User: How does a small helical protein hold a surface where acidic and basic side chains crowd around scattered nonpolar patches? The target is 2-C-methyl-D-erythritol 2,4-cyclodiphosphate synthase from Cytophaga hutchinsonii.

Target: MKIKVGFGYDVHQLKEGRPMWLGGIQLEYTKGPDGHSDADVLIHAICDAILGAANMRDIGFHFANTDDRWKGVDSKVLLKEVCRMIREKGWEISNVDASLALEMPKINPHIERMQTALSEAMSIPVEDISIKATTNEKLGYVGREEGVNAYAVALLIKP

Starting 76-residue minibinder: MTKAERRERRRRMIAELSEIQYPIYRSEFRVRRMIAEVGDGEGGEELREILEALKAAARAISDLAIRLELENQADR

Here is the predicted structure of the unmutated complex.
Amino acid sequence: MKIKVGFGYDVHQLKEGRPMWLGGIQLEYTKGPDGHSDADVLIHAICDAILGAANMRDIGFHFANTDDRWKGVDSKVLLKEVCRMIREKGWEISNVDASLALEMPKINPHIERMQTALSEAMSIPVEDISIKATTNEKLGYVGREEGVNAYAVALLIKP
Amino acid sequence: MTKAERRERRRRMIAELSEIQYPIYRSEFRVRRMIAEVGDGEGGEELREILEALKAAARAISDLAIRLELENQADR
């Protein structure tokens, strides 16, 4: 049995009037992550953790090039594809542990919806997906609501 | 059927496909363990055939789920 751990990190600017996509769901807020897609920073960090554990580089290596199929797609689609890719190689996901750093909106009321959306995309039980959030204590670009950070750890197993 | 009703139907299908896919992935893992134990011994060839069938089913589920997600994104 082989066990591998991966780590993922992502950051996006927050912009007025953009939809707030986090963890596969849309939250009500005046700002949202800026990018070419839904810019779901949490999903992107999770993808990088999974890919990192499998030694498959990162989300940008697989989906950021001239491949028009993936350009502008919903991040849940990218996560489904990442999970398919590592399973094709014989990996299975044991668990994911992730954190968001942002001031607003409050994340705690939405964690179960995020876990459900991620469980669907990853085909693993909700109890194997841990999501946490914290503010930056009004410090830095996160504290000024100019950006959002996400961090993820994934544990992969291969028989 | 309205655009919104079609999107909701696709949402329900995607959820069901995920529920179907999870036990298939678990079965793949278990079959891979059995293959690792027996190697080229008795039943090994059949286990590899079973694994390929499970992988094909999981791939078909993923392909359909991804297509439905993309259709919902386009209907937004």

Expert: It has to replace the water it displaces with suitable chemical partners. All structures and binding outcomes here are computed predictions, with no laboratory measurement behind them.

User: With glutamate in place of Gln21, would the binder lose grip?

Expert: No, its predicted grip tightens. This first-helix position keeps its hydrogen bond to target Ser123, now also packs there, and gains a salt bridge to target Lys80. The new charge pair probably explains the gain. This variant becomes the parent, the best design so far, on which the next round builds.

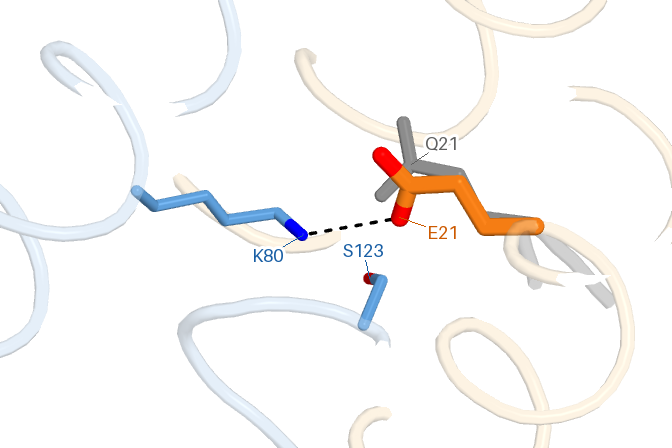
Glutamate (orange) in place of Gln21 (gray), with target Lys80 and Ser123 (blue). Dashes in these pictures mark polar contacts in a single prediction; the text counts only contacts that most of the models share.

User: How does histidine in place of Arg26 affect affinity?

Expert: The predicted effect is strongly negative. Arginine reaches from the first helix to form a salt bridge with target Glu92. Histidine, shorter and mostly neutral, only grazes it.

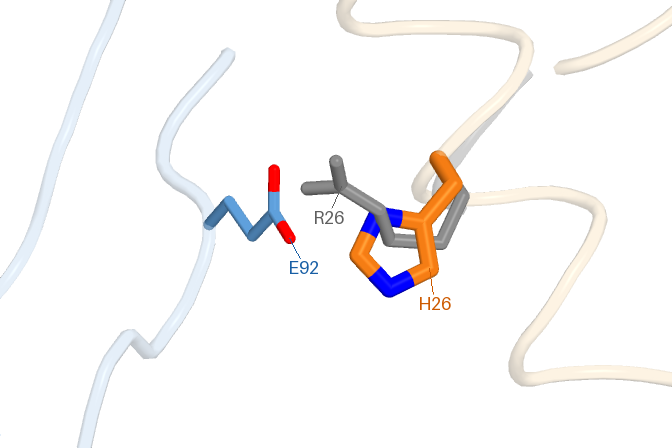
Histidine in place of Arg26, with target Glu92.

User: Do glutamine in place of Ala15 and arginine in place of Ile66 bring stronger binding?

Expert: No, modelled binding weakens greatly, and the binder sits differently. Its position 15 trades packing against target Glu120 for a faint touch on Arg84, while position 66, on the second helix, moves from target Lys80 to Glu120. Neither substitution can be blamed alone.

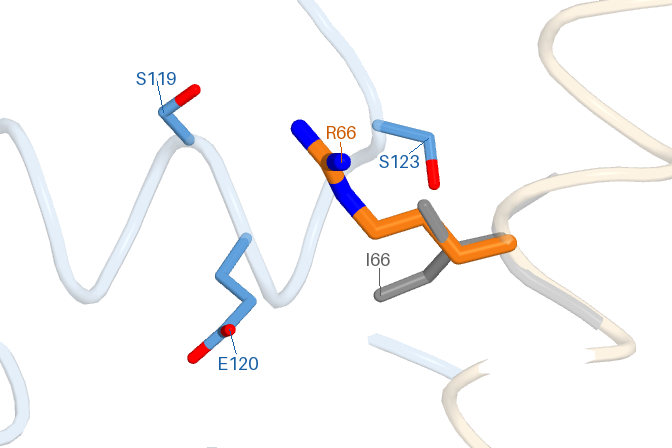
Arginine in place of Ile66, with the old binder overlaid on the new pose beside target Ser119, Glu120 and Ser123.

User: Is glutamine in place of Glu69 an upgrade?

Expert: No, it's a predicted downgrade. This second-helix position still touches target Val77 and sheds a like charge near target Asp74, so its own contacts don't explain the result. Lost packing elsewhere, of binder Ala65 and Gln73 against target Lys80 and Asp74 respectively, may contribute.

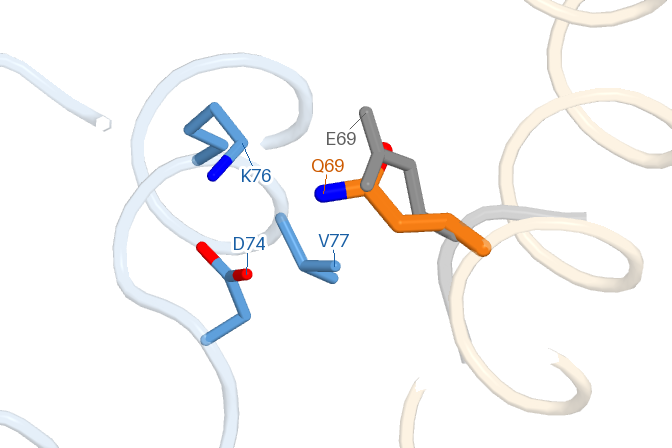
Glutamine in place of Glu69, with target Asp74, Lys76 and Val77.

User: Would lysine in place of Arg76 loosen the binder's grip?

Expert: Yes, its computed grip loosens sharply. The binder's terminal arginine lies against target Trp21 and pairs with target Asp74. Lysine keeps the charge but loses the salt bridge and scarcely reaches the ring, suggesting that arginine's flat guanidinium group matters.

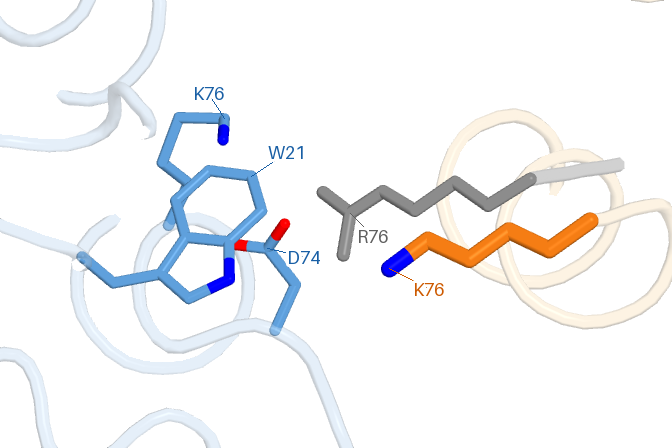
Lysine in place of binder Arg76, with target Trp21, Asp74 and Lys76.

User: Is the effect of isoleucine in place of Gln73 positive, negative or null?

Expert: Strongly negative for predicted affinity. Near the second helix's end, glutamine hydrogen-bonds to the backbone of target Gly72 and Asp74. Isoleucine still rests against target Val73, but its hydrocarbon side chain cannot make those bonds.

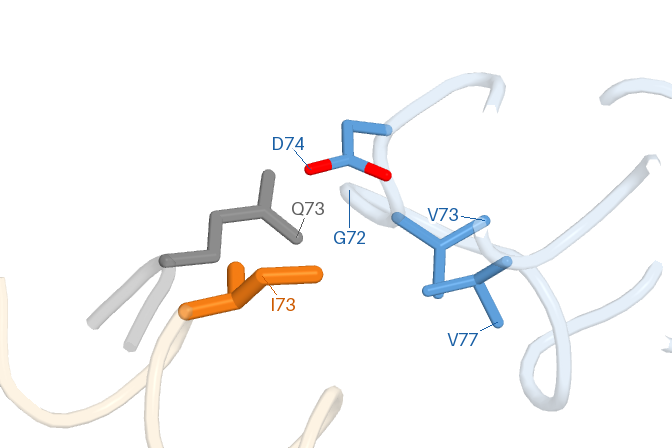
Isoleucine in place of Gln73, with target Gly72, Val73 and Asp74.

User: Does binding strengthen with threonine in place of Ser18, histidine in place of Tyr22 and isoleucine in place of Gln73?

Expert: No, it is predicted to be far weaker. In the parent, Ser18 bonds to the backbone of target Ser119, and Tyr22 covers target Ser123 through Pro125. The variant cannot be placed reliably, so its contacts are unknown, though the isoleucine is already costly alone.

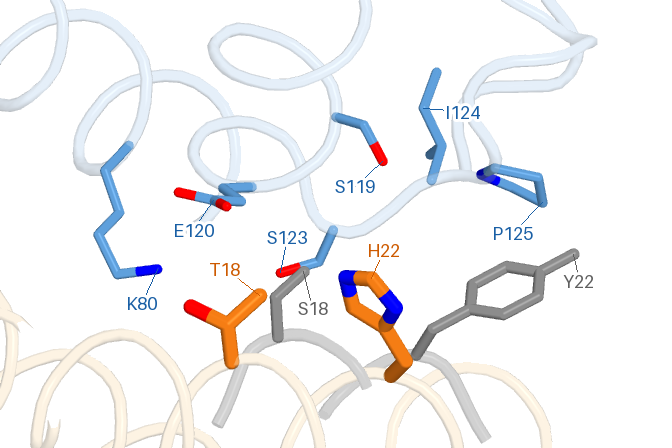
Histidine in place of Tyr22 and threonine in place of Ser18, with target Ser119, Glu120 and Ser123 through Pro125.

User: Are phenylalanine in place of Tyr25, aspartate in place of Arg26 and glutamine in place of Arg76 an upgrade?

Expert: No, they're a large predicted downgrade. Phenylalanine preserves packing against target Arg87 and Ser123, but the other two find no lasting partner. Losing the salt bridges to target Glu92 and Asp74 plausibly hurts, and binder Glu21 also releases target Lys80.

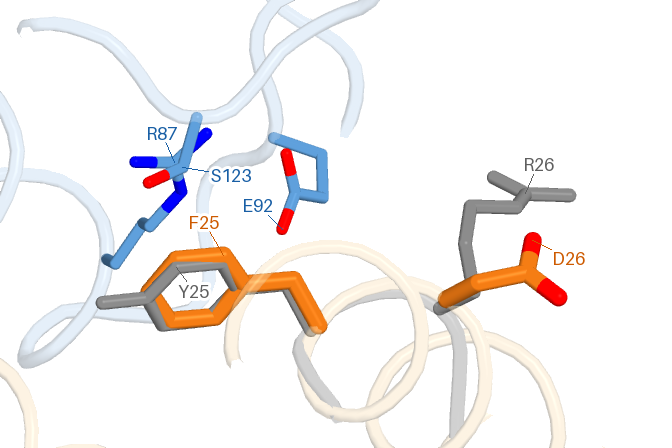
Phenylalanine in place of Tyr25 and aspartate in place of Arg26, with target Arg87, Glu92 and Ser123.

User: Would proline in place of Gln73 cost grip?

Expert: Yes, the modelled grip loosens greatly. The bonds to the backbone of target Gly72 and Asp74 vanish, and proline makes no consistent contact. Lacking a backbone NH, it may also distort the helix end.

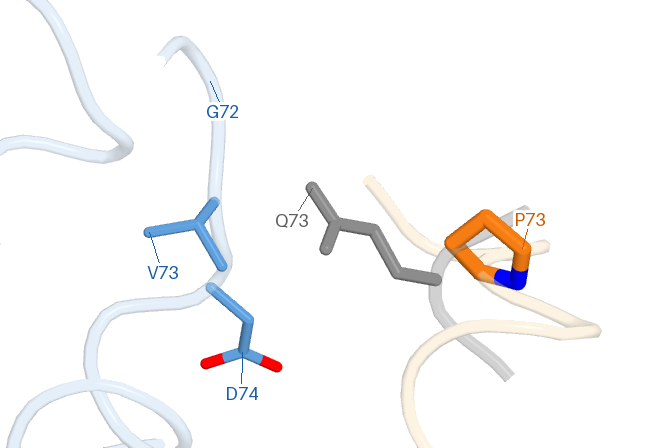
Proline in place of Gln73, with target Gly72, Val73 and Asp74.

User: What is the effect of methionine in place of Tyr22 with aspartate in place of Ser62?

Expert: Positive for predicted affinity, and both enter the parent. Methionine covers target Ser123, Ile124 and Pro125 as tyrosine does. On the second helix, serine hardly reaches target Lys80, whereas aspartate forms a salt bridge with it and touches target Arg84. An acid suits that basic patch, although this round doesn't separate the two substitutions.

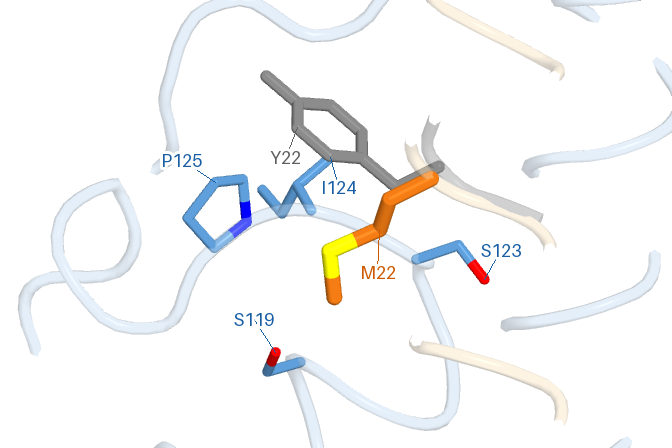
Methionine in place of Tyr22, with target Ser123, Ile124 and Pro125.

User: Do tryptophan in place of Phe29 and threonine in place of Gln73 strengthen binding?

Expert: No, computed binding weakens. On the first helix, the larger ring keeps target Ile157 and Pro159 but loses Met1 and Lys158. Threonine only brushes target Gly72 and Asp74, perhaps being too short for glutamine's hydrogen bonds. Either loss could matter.

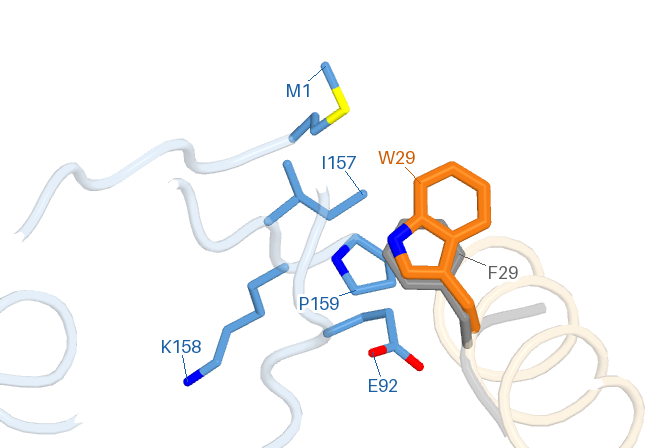
Tryptophan in place of Phe29, with target Met1 and Ile157 through Pro159.

User: Is arginine in place of Phe29 an upgrade?

Expert: No, it's predicted to be a sideways move, so the parent keeps phenylalanine. Packing against target Met1 and Ile157 through Pro159 gives way to a salt bridge with target Glu92, which may roughly compensate.

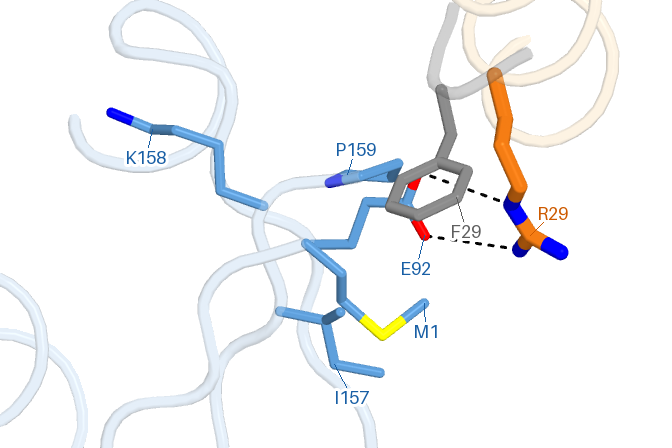
Arginine in place of Phe29, with target Met1, Glu92 and Ile157 through Pro159.

User: Would grip loosen with glutamine in place of Met22, valine in place of Ala36 and tyrosine in place of Glu69?

Expert: No, it is expected to tighten, and all three join the parent. Glutamine retains methionine's packing and adds a hydrogen bond to the backbone of target Ile124. Valine, on the first helix, just reaches target Pro159, where alanine has no regular contact. Tyrosine removes an acid near target Asp74, lies against target Lys76, Val77, Lys80 and Ala121, and bonds to that alanine's backbone. Its ring plausibly suits the lysines' hydrocarbon stems, but the credit belongs to the set.

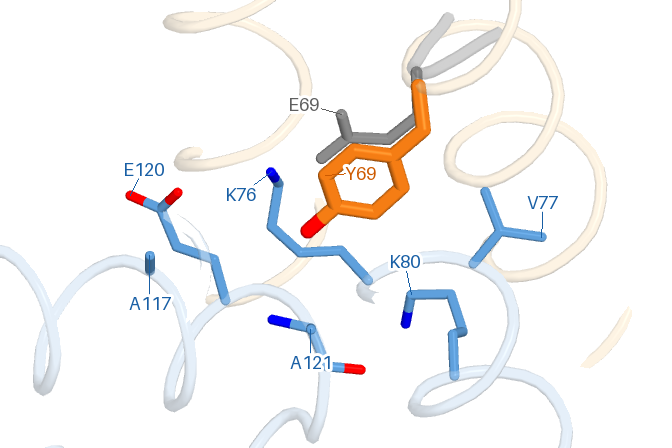
Tyrosine in place of Glu69, with target Lys76, Val77, Lys80 and Ala121.

User: How do serine in place of Glu21 and tryptophan in place of Arg33 affect affinity?

Expert: Negatively, in the prediction. Serine keeps the hydrogen bond to target Ser123 but forfeits the Lys80 salt bridge. Farther along the first helix, tryptophan settles against target Met1 and Pro159, where arginine only skims the proline. The added packing apparently fails to compensate.

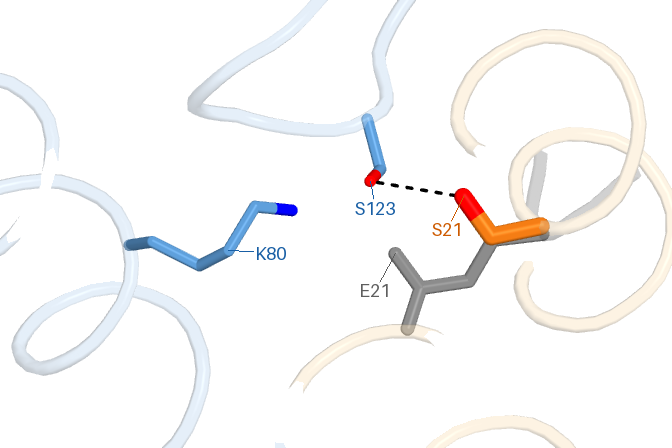
Serine in place of Glu21, with target Lys80 and Ser123.

User: Does isoleucine in place of Gln73 bring stronger binding in the current parent?

Expert: No, predicted binding weakens here too. Isoleucine touches target Asp74 without making either backbone hydrogen bond, and binder Arg76 loses its salt bridge to that aspartate.

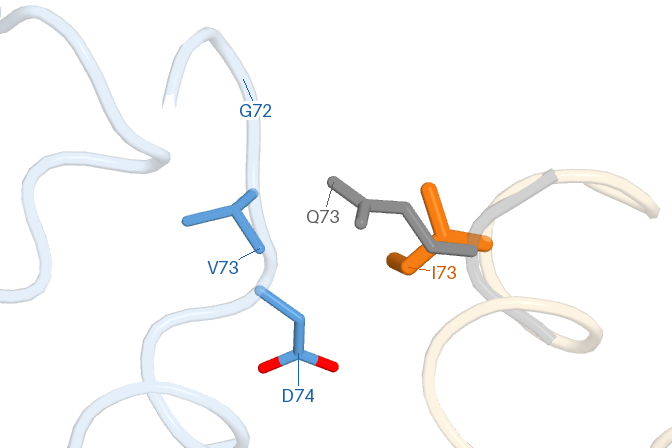
Isoleucine in place of Gln73, with target Gly72, Val73 and Asp74.

User: Are aspartate in place of Tyr69 and glutamine in place of Arg76 an upgrade?

Expert: No, they're a steep predicted downgrade. Of tyrosine's partners, aspartate keeps only target Val77, and it puts negative charge back near target Asp74. Glutamine gives up target Trp21 and Asp74. Both substitutions may contribute.

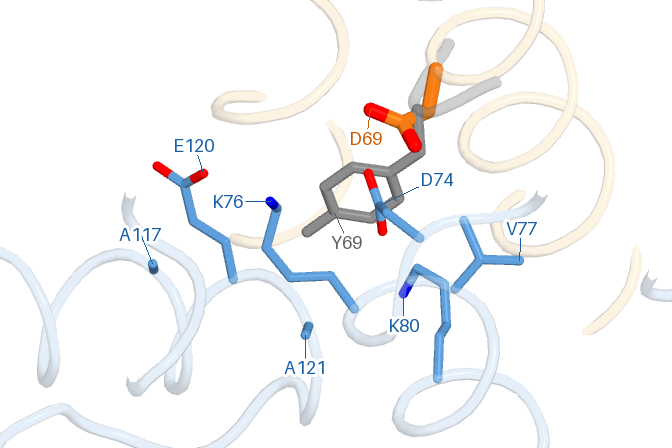
Aspartate in place of Tyr69, with target Asp74, Val77, Lys80 and Ala121.

User: Which design comes out best overall?

Expert: The parent carrying Glu21, Gln22, Val36, Asp62 and Tyr69. Its interface is confidently modelled, and it is predicted to bind far better than the starting design.

Final sequence: MTKAERRERRRRMIAELSEIEQPIYRSEFRVRRMIVEVGDGEGGEELREILEALKAAARAIDDLAIRLYLENQADR

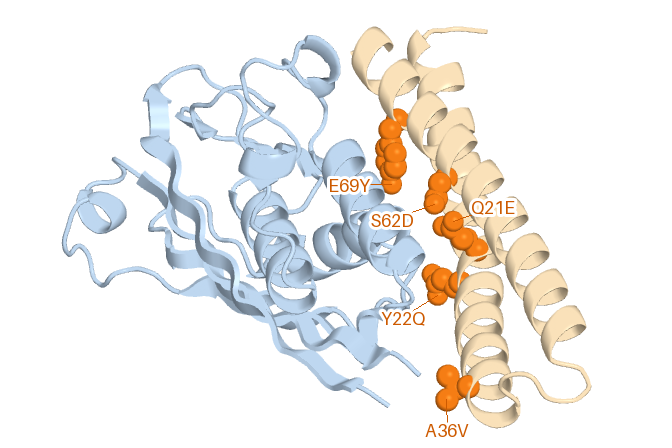
The final complex, with the target pale blue, the binder pale orange and side chains that differ from the start as orange spheres.

User: What does this target want from a binder?

Expert: The predictions favor acids facing target Lys80 and Arg84, supplied by binder Glu21 and Asp62. They favor a long hydrogen-bonding side chain, binder Gln73, at the backbone around target Asp74, and binder Arg76 against target Trp21 and Asp74. Binder Gln22 and Tyr69 combine packing with backbone hydrogen bonds, although they, like Asp62, are supported only in combinations. Binder position 29 accepts either phenylalanine's packing or arginine's charge pairing.

The predictions disfavor isoleucine or proline at binder position 73, lysine at 76 and glutamine at 69. Histidine in place of Arg26 is also disfavored, though that arginine is not among the final design's main contacts.